# Designing a nanobody against arrestin domain-containing protein 3

The target is an arachnid arrestin domain-containing protein 3, possibly a single domain of it: MGKLRVFEIVFDNGKSVYNPSELVNGKCIVDLRGDMKMKTLRILMRGVAKVHWTESRSTGNRLGAYTEHYNAEIEYFLKRQVLFGSETGDGREVLTEGRHEFHFSFQLPSGGISTSFEGKYGSIRYWLKAEMEKPWTFNHKAKKHLL

The starting binder is a nanobody (VHH): QVQLQESGGGLVQAGGSLRLSCAASGSFSGIYKMGWYRQAPGKEREFVAGISSGGSTGYADSVKGRFTISRDNAKNTVYLQMNSLKPEDTAVYYCAVELPDDDNDPYQTGDDNIYWGQGTQVTVSS

The two are predicted to dock like this:
């Protein structure tokens, strides 16, 4: 709303599928109708595995069986980069009217991560989030999956 | 869900004062930022004042020195004290809040963690 016309993340060359050890290169596009004050523009890359499972349980003396529900979450990685401004600044940075492109590069881990997955019993998800942090007004966010 | 209930609007003569209140209720773990916006007839909604969870405040230039924003975190309520009111301050005033973003949901996009009140009319007569 207001001054923000475009806020999105695009990968270089339209690439959306990545393997371990690869660099994830791209840009964050911001297009403004007018100057915007902000503290920082940051981008992060996150990989998370979630699982949900059930077990049939008994009391050991055969009173009955029942179903227990379990959930677990494992963060494979979280990496971040400042694209504009400062995380510790006073909110006096100004991004001028018009289109800006902020390049980023994130190194994927060499191992210990799995292919992305959506299923009944869990998920493995990788994504980027760009966020404009503003000192007293609402933040803006953009998200993009990677595979 | 979050419901916002605004109060304190009304008719006042130029030079007078009003105090707006907005209480947030519903299912949430906390509120990051709270703010006030206004929309005059035929104009776009504009920022008036904002306050962070840590108490940092900011104001539109047109209201600096006249309006004061504050919040009561225990009541999840934001206030706008409006002094030295001018006819140009006539508008519908909207409360808005920003909730924490769910970092574990990559399909959630945009400003879907921001909630708006229905507005309260402030009319300043000359």
């Amino acid at each position: 709303m207001g001054k923000l016309r475009v806020f999105e993340i695009v990968f270089d060359n339209g690439k959306s599928v990545y393997n371990p050890s690869e660099l994830v290169n791209g840009k964050c596009i911001v297009d403004l109708r007018g100057d915007m004050k902000m503290k920082t523009l940051r981008i992060l890359m996150r990989g998370v595995a979630k699982v949900h499972w059930t077990e049939s349980r008994s009391t050991g003396n055969r009173l009955g069986a029942y179903t227990e529900h379990y959930n677990a979450e494992i963060e494979y990685f979280l990496k971040r980069q400042v694209l504009f401004g400062s995380e510790t600044g006073d909110g006096r940075e100004v991004l001028t009217e018009g289109r800006h492109e902020f390049h980023f590069s994130f190194q994927l881990p060499s191992g210990g991560i799995s292919t992305s997955f959506e299923g009944k019993y869990g998920s493995i998800r990788y994504w980027l989030k760009a966020e404009m942090e503003k000192p007293w007004t609402f933040n803006h966010k953009a998200k993009k999956h990677l595979l | 869900q979050v419901q916002l209930q605004e109060s304190g609007g009304g008719l006042v003569q130029a030079g007078g004062s009003l105090r707006l209140s907005c209480a947030a209720s519903g299912s949430f773990s906390g509120i990051y930022k709270m703010g006030w916006y206004r929309q005059a007839p035929g104009k776009e909604r504009e920022f008036v004042a904002g306050i962070s969870s840590g108490g940092s405040t900011g104001y539109a230039d047109s209201v600096k020195g006249r309006f004061t924003i504050s919040r009561d975190n225990a009541k999840n309520t934001v206030y706008l004290q409006m002094n030295s009111l001018k006819p140009e301050d006539t508008a519908v005033y909207y409360c808005a809040v920003e909730l924490p973003d769910d970092d574990n949901d990559p399909y959630q996009t945009g400003d879907d963690n921001i909630y708006w009140g229905q507005g309260t009319q402030v009319t300043v007569s000359s």

Residues are numbered sequentially along each chain, without an antibody numbering scheme. All structures and binding outcomes here are computational estimates, and none has been measured.

The target site combines a loop, Lys134 to Asn139, with strands rich in basic residues, including Arg46, Arg125, Lys129, Lys141 and Lys143. The binder meets the loop with CDR1, framework residues and the ends of CDR3, while the middle of CDR3 lies across the strands. Each candidate is built on the running best and compared with it. Changes always refer to binder residues.

## 1. Lys33Leu and Met34Asp

These CDR1 changes are predicted to impair binding severely. Binder Lys33 hydrogen-bonds to target Asn139 and the backbone of Lys134 and Thr137, which a leucine side chain cannot do. Met34 only grazes target Phe138, but aspartate may disturb the nanobody's core. No reliable complex emerges, so the causes cannot be separated.

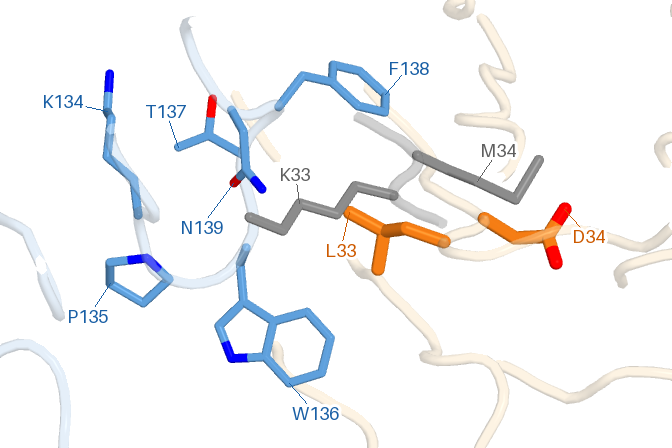
Lys33Leu and Met34Asp beside target Lys134 to Asn139, with old side chains gray, new ones orange and target residues blue. The close-ups each come from a single predicted structure, whose polar contacts are dashed; the text follows the consensus of the predictions, so the two can differ.

## 2. Glu98Gln and Asn104Tyr

This CDR3 pair is a predicted gain and becomes the running best. Gln98 keeps glutamate's contacts with target Phe138 and Asn139. Position 104 trades hydrogen bonds to target Arg46 and Glu73 for packing against those residues and Val48, plausibly because a ring covers more surface. Binder Thr109 also gains contact with target Lys143. Neither change can be credited alone.

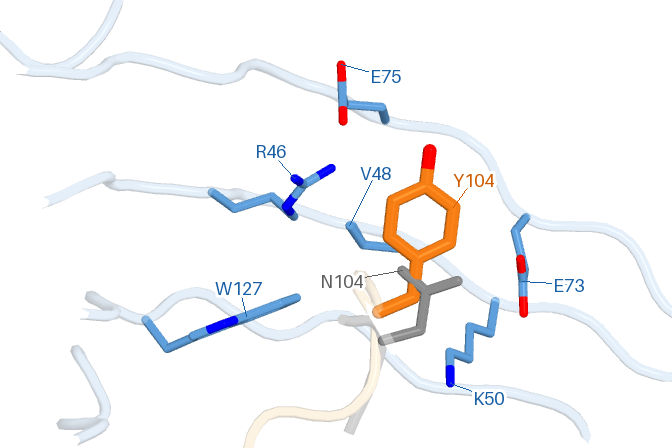
Asn104Tyr among target Arg46, Val48, Lys50 and Glu73.

## 3. Lys33Tyr and Asp101Val

The candidate is a poorer predicted binder. Tyr33 packs against target Trp136, Thr137 and Phe138 but lacks lysine's hydrogen bonds. In CDR3, Val101 still touches target Lys141 but gives up aspartate's salt bridges to Lys129, Lys141 and Lys143. Packing apparently fails to replace these polar contacts.

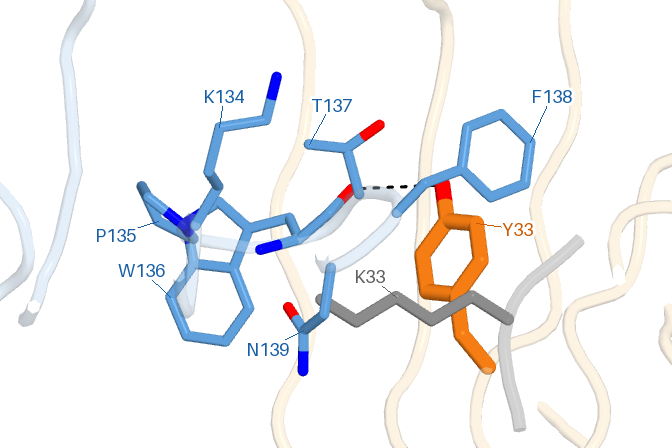
Lys33Tyr beside target Trp136, Thr137 and Phe138.

## 4. Thr109Ser

This CDR3 change is predicted to be tolerated, leaving the running best in place. Threonine packs against target Lys143 and hydrogen-bonds to its backbone, whereas serine merely brushes Lys141. A new salt bridge from binder Asp103 to target Arg46 may help compensate.

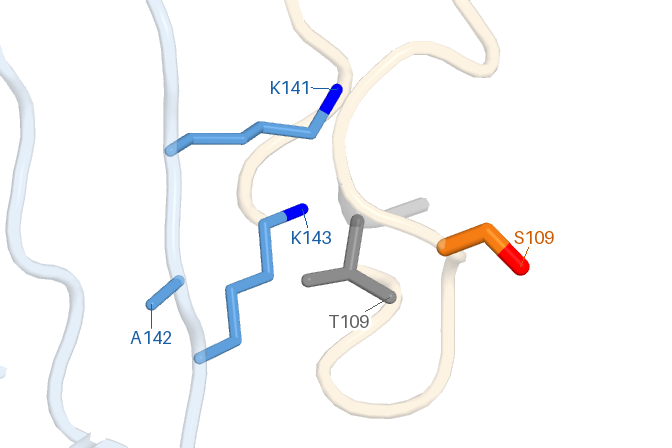
Thr109Ser near target Lys141, Ala142 and Lys143.

## 5. Tyr104Lys and Asp111Leu

Together these CDR3 changes are predicted to be damaging. Lys104 forms a salt bridge with target Glu73, but loses tyrosine's packing on Val48 and brings a positive charge close to Arg46, which may offset the new bridge. Position 111 goes from slight contact with target His140 to no lasting contact.

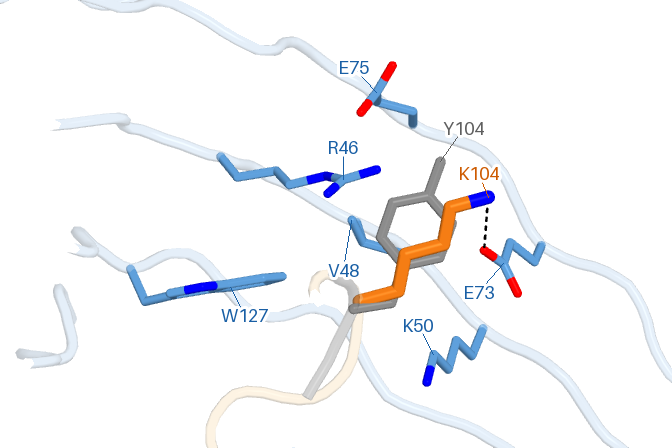
Tyr104Lys between target Arg46 and Glu73.

## 6. Gly35Val and Tyr104Met

This candidate scores below the running best. Valine adds bulk in CDR1, where glycine lies at the edge of target Phe138. Methionine removes the ring that rests on target Arg46, Val48 and Glu73. Either could matter, but the modelled complex is too uncertain to tell.

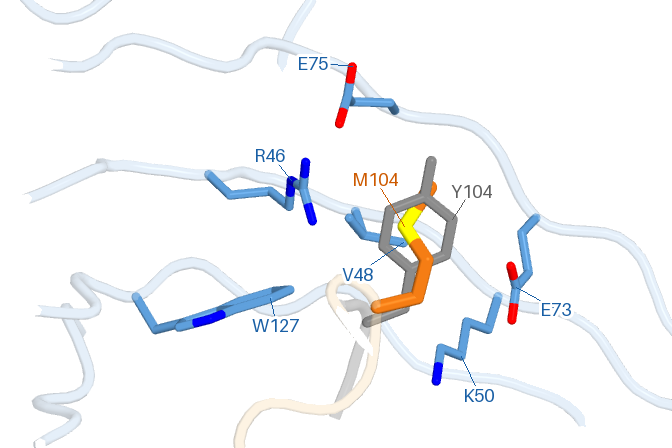
Tyr104Met near target Arg46, Val48 and Glu73.

## 7. Gly58Leu and Ile114Met

A large predicted loss follows. Gly58 in CDR2 hardly touches target Trp136, while Ile114 in CDR3 packs against Phe138. Leucine may crowd the loop, or flexible methionine may support it less well. There is no dependable structure to test either idea.

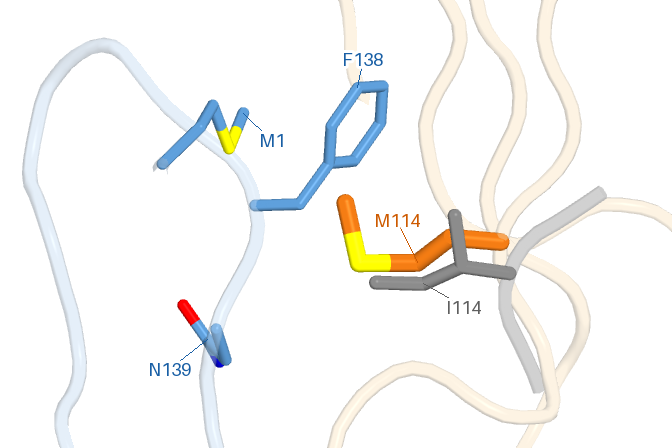
Ile114Met near target Phe138 and Asn139.

## 8. Tyr107Asp

This single CDR3 change is predicted to improve binding and is carried forward. Tyrosine hydrogen-bonds to target Glu118 and packs against Arg125 and His145. Aspartate replaces all of that with a hydrogen bond to His145. Its negative charge probably suits the neighbouring Arg125, so a smaller side chain can be the better match.

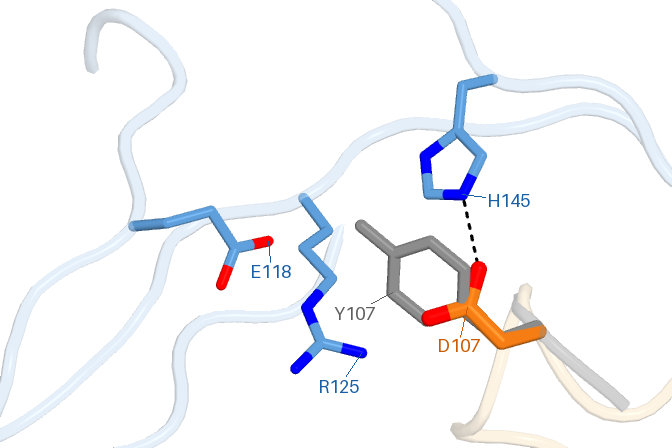
Tyr107Asp beside target Glu118, Arg125 and His145.

## 9. Thr57Tyr and Gln108Ser

The pair is predicted to be advantageous and joins the running best. Position 57 in CDR2 only skims target Trp136, before and after. In CDR3, Ser108 keeps the backbone hydrogen bond to target Lys143 and adds backbone and side-chain bonds to Lys141, as binder Gly110 and Asn113 lose theirs. Serine may let the loop sit closer, though its effect is not isolated.

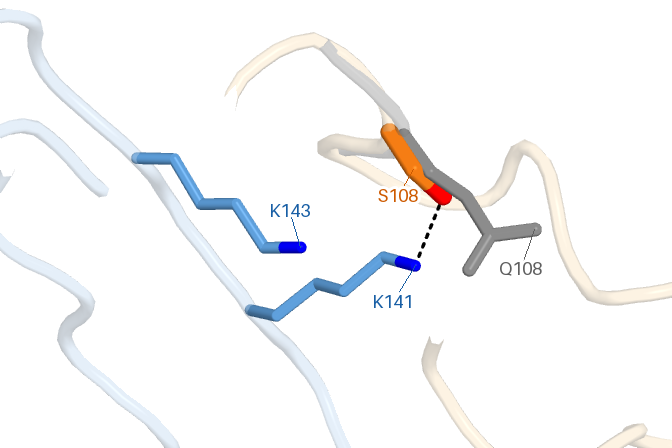
Gln108Ser beside target Lys141 and Lys143.

## 10. Gly50Trp and Asn113Asp

The result is a much poorer predicted binder, with no trustworthy placement on the target. Gly50 in CDR2 lies beside target Trp136, where a large ring may not fit. Asn113 in CDR3 barely reaches target Lys141. An acid there seems compatible, but its own effect is unknown.

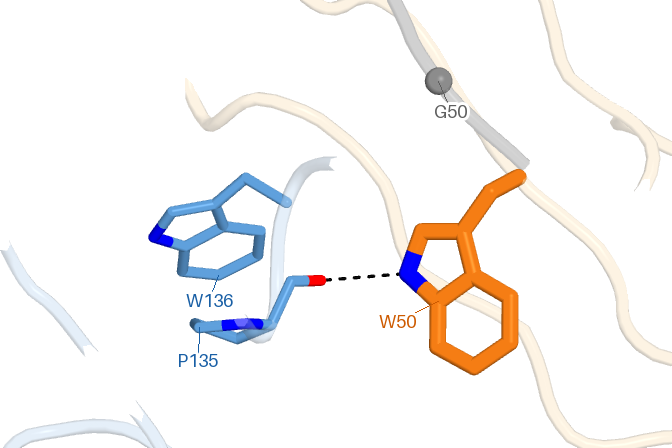
Gly50Trp near target Pro135 and Trp136.

## 11. Asp102Ile and Tyr104Phe

These CDR3 changes are predicted to impair binding. Ile102 keeps the backbone hydrogen bond to target Lys143 but removes a negative charge. Phe104 lacks the hydroxyl that, in the running best, bonds to target Glu75, and it shifts from Arg46 and Glu73 toward Ser123, Arg125 and Trp127. The hydroxyl may help position the ring.

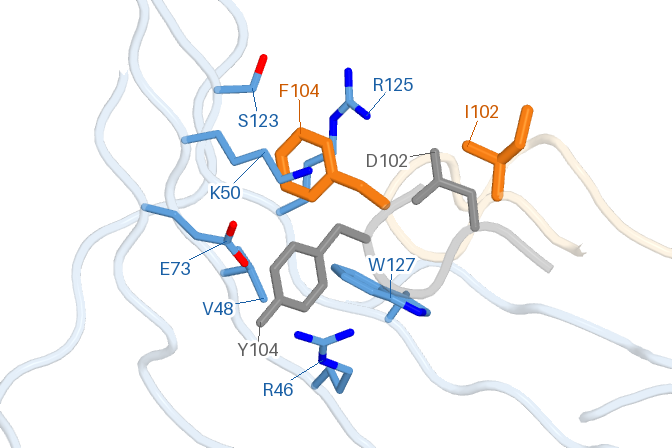
Tyr104Phe and Asp102Ile with target Arg46, Val48, Arg125 and Trp127.

## 12. Asp105Asn

Predicted binding is essentially unchanged, and Asp105 stays. This CDR3 residue bonds to target Lys143 through its backbone, which asparagine does equally well. Its charge therefore seems dispensable.

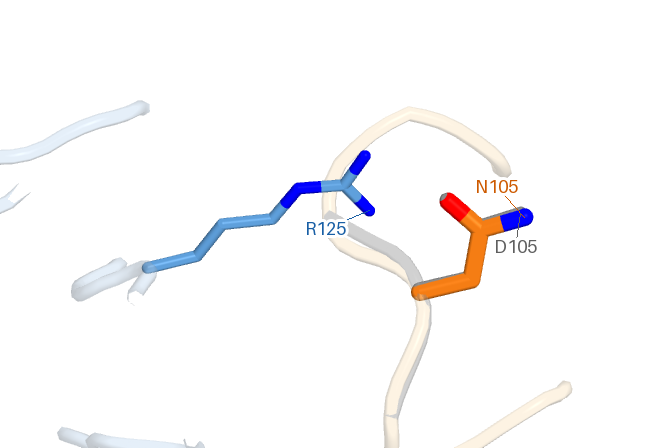
Asp105Asn near target Arg125.

## 13. Asp103Leu

This CDR3 change alone is predicted to be severely damaging. Leucine packs against target Leu44, Lys129 and Glu131, but the position's backbone hydrogen bond to Arg46 disappears. Binder Asp101 and Asp102 also lose contact with target Lys143, and Tyr104 leaves Val48. Aspartate may hold this stretch in place among the basic residues, so even a backbone contact can depend on the side chain.

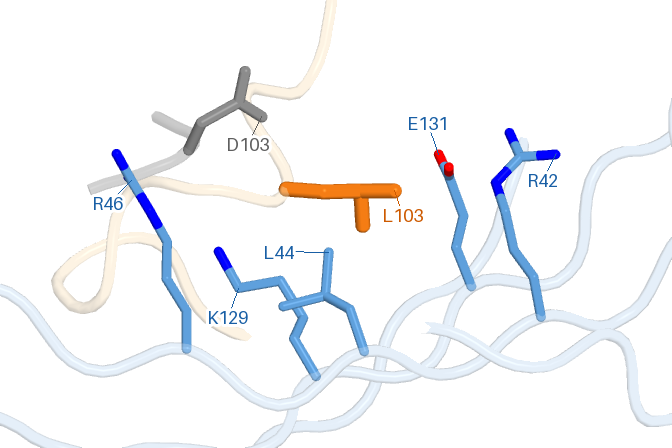
Asp103Leu among target Leu44, Arg46, Lys129 and Glu131.

## 14. Lys33Glu and Met34Val

This CDR1 pair scores far below the running best and yields no credible complex. Glutamate cannot donate lysine's hydrogen bonds to the backbone of target Lys134 and Thr137. That would fit the other replacements of Lys33, although valine at the largely inward-facing position 34 may also contribute.

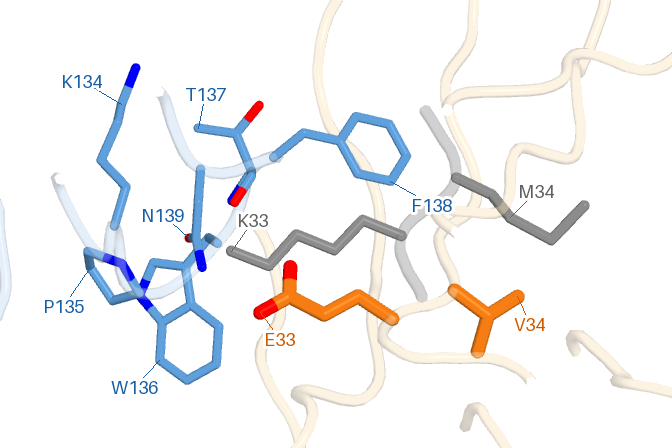
Lys33Glu and Met34Val beside target Lys134 to Asn139.

## 15. Gly50Arg and Thr109Asn

A steep predicted loss results, and the binder's position becomes uncertain. Asparagine replaces the threonine that contacts target Lys143, although serine was tolerated there. Arginine, like tryptophan earlier, adds bulk at position 50 beside target Trp136, suggesting a lack of room.

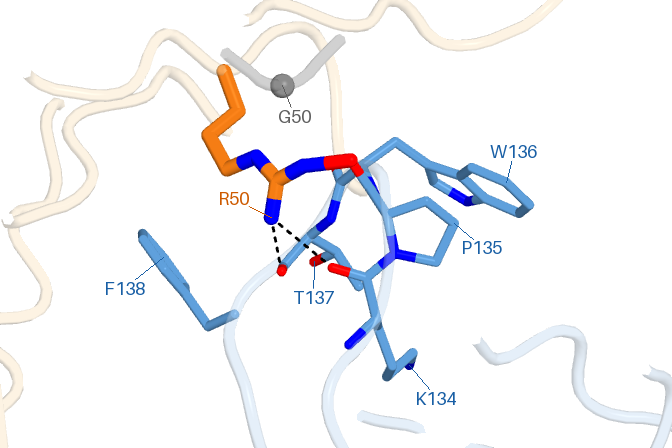
Gly50Arg near target Pro135, Trp136 and Thr137.

## 16. Gln98Met and Asp102Pro

The pair is predicted to impair binding greatly. Met98 still packs against target Phe138 and Asn139 but loses the hydrogen bond to the Asn139 backbone. Pro102 loses its backbone bond to target Lys143, and binder Tyr104 loses its bonds to Lys50 and Glu75. Proline's rigidity may distort CDR3.

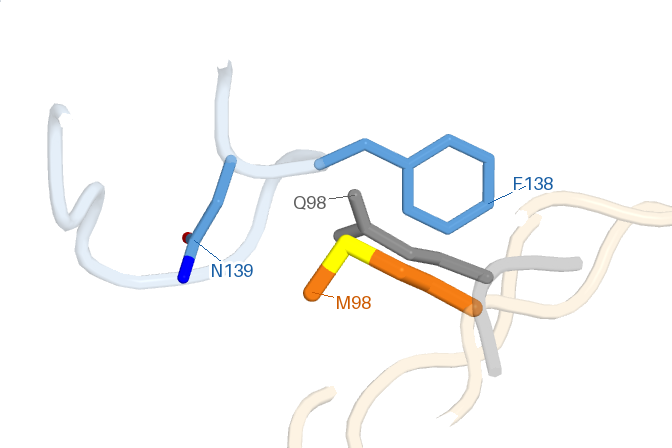
Gln98Met beside target Phe138 and Asn139.

## 17. Gln98Glu and Tyr104Asn

Restoring these starting residues gives a large predicted loss. Glu98 now contacts only target Phe138, losing Asn139. Asn104 regains hydrogen bonds to target Arg46 and Glu73 but no longer packs against Arg46 or Val48. This supports the Gln98 and Tyr104 pairing without separating their contributions.

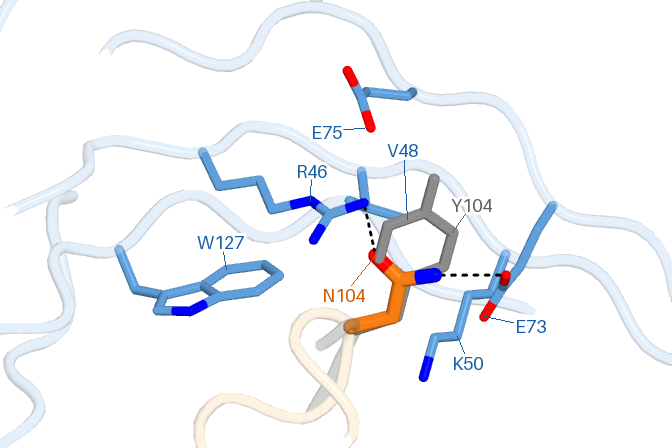
Tyr104Asn among target Arg46, Val48 and Glu73.

## 18. Tyr32Leu and Val97Leu

This candidate is a better predicted binder and becomes the running best. Position 32 in CDR1 and position 97 in CDR3 only graze the target, with the leucines near Asn139 and Phe138 respectively. Binder Lys33 gains packing on target Trp136, while Asp102 loses its bond to Lys143. These contacts do not clearly explain the gain.

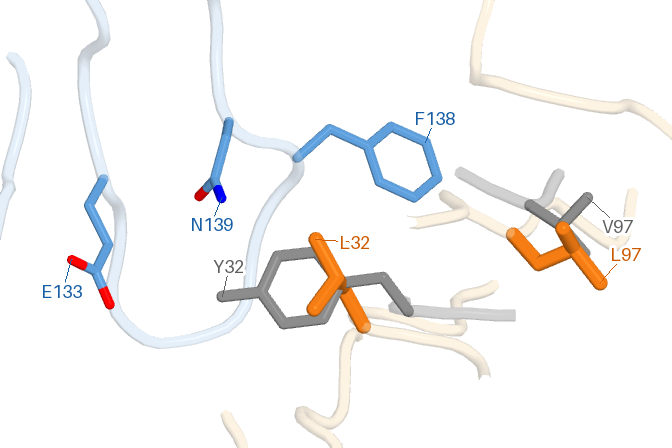
Tyr32Leu and Val97Leu near target Glu133, Phe138 and Asn139.

## The final design

The best design overall carries Tyr32Leu, Thr57Tyr, Val97Leu, Glu98Gln, Asn104Tyr, Tyr107Asp and Gln108Ser. It is predicted to bind far better than the start, through a confidently modelled interface.

Its sequence is: QVQLQESGGGLVQAGGSLRLSCAASGSFSGILKMGWYRQAPGKEREFVAGISSGGSYGYADSVKGRFTISRDNAKNTVYLQMNSLKPEDTAVYYCALQLPDDDYDPDSTGDDNIYWGQGTQVTVSS

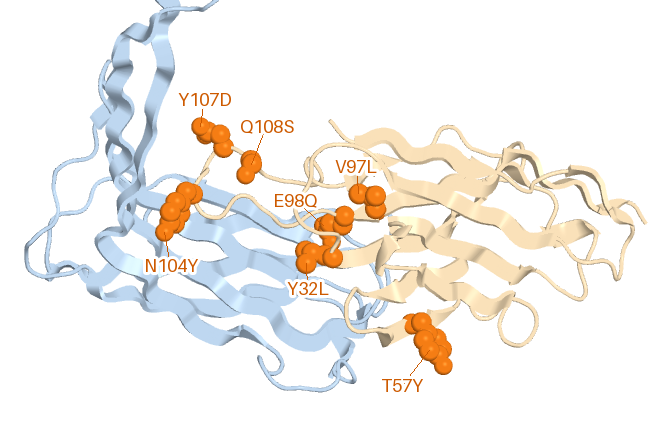
The final complex, with the target pale blue, the binder pale orange and side chains that differ from the start as orange spheres.

## What this target wants

At the target loop, the predictions favor binder Lys33 as a hydrogen-bond donor and Gln98 for both packing and bonding. Binder Tyr37, Ala96 and Ile114 pack around target Phe138, and Phe47 meets Thr137.

On the basic strands, they favor well-placed acids. Binder Asp101 pairs with target Lys129, Lys141 and Lys143, and Asp103 sits by Arg46. In the final model, Asp107 and Asp112 form salt bridges with target Arg125 and Lys141 respectively. Tyrosine suits binder position 104, Pro106 packs against target Arg125, Trp127 and His145, and small hydroxyl side chains suit positions 108 and 109.

The predictions argue against replacing Lys33 or Tyr104, adding bulk at binder glycines 35, 50 and 58, and putting hydrophobic residues at positions 101 to 103. Only the warning against Asp103Leu rests on an isolated change, so the others are less certain.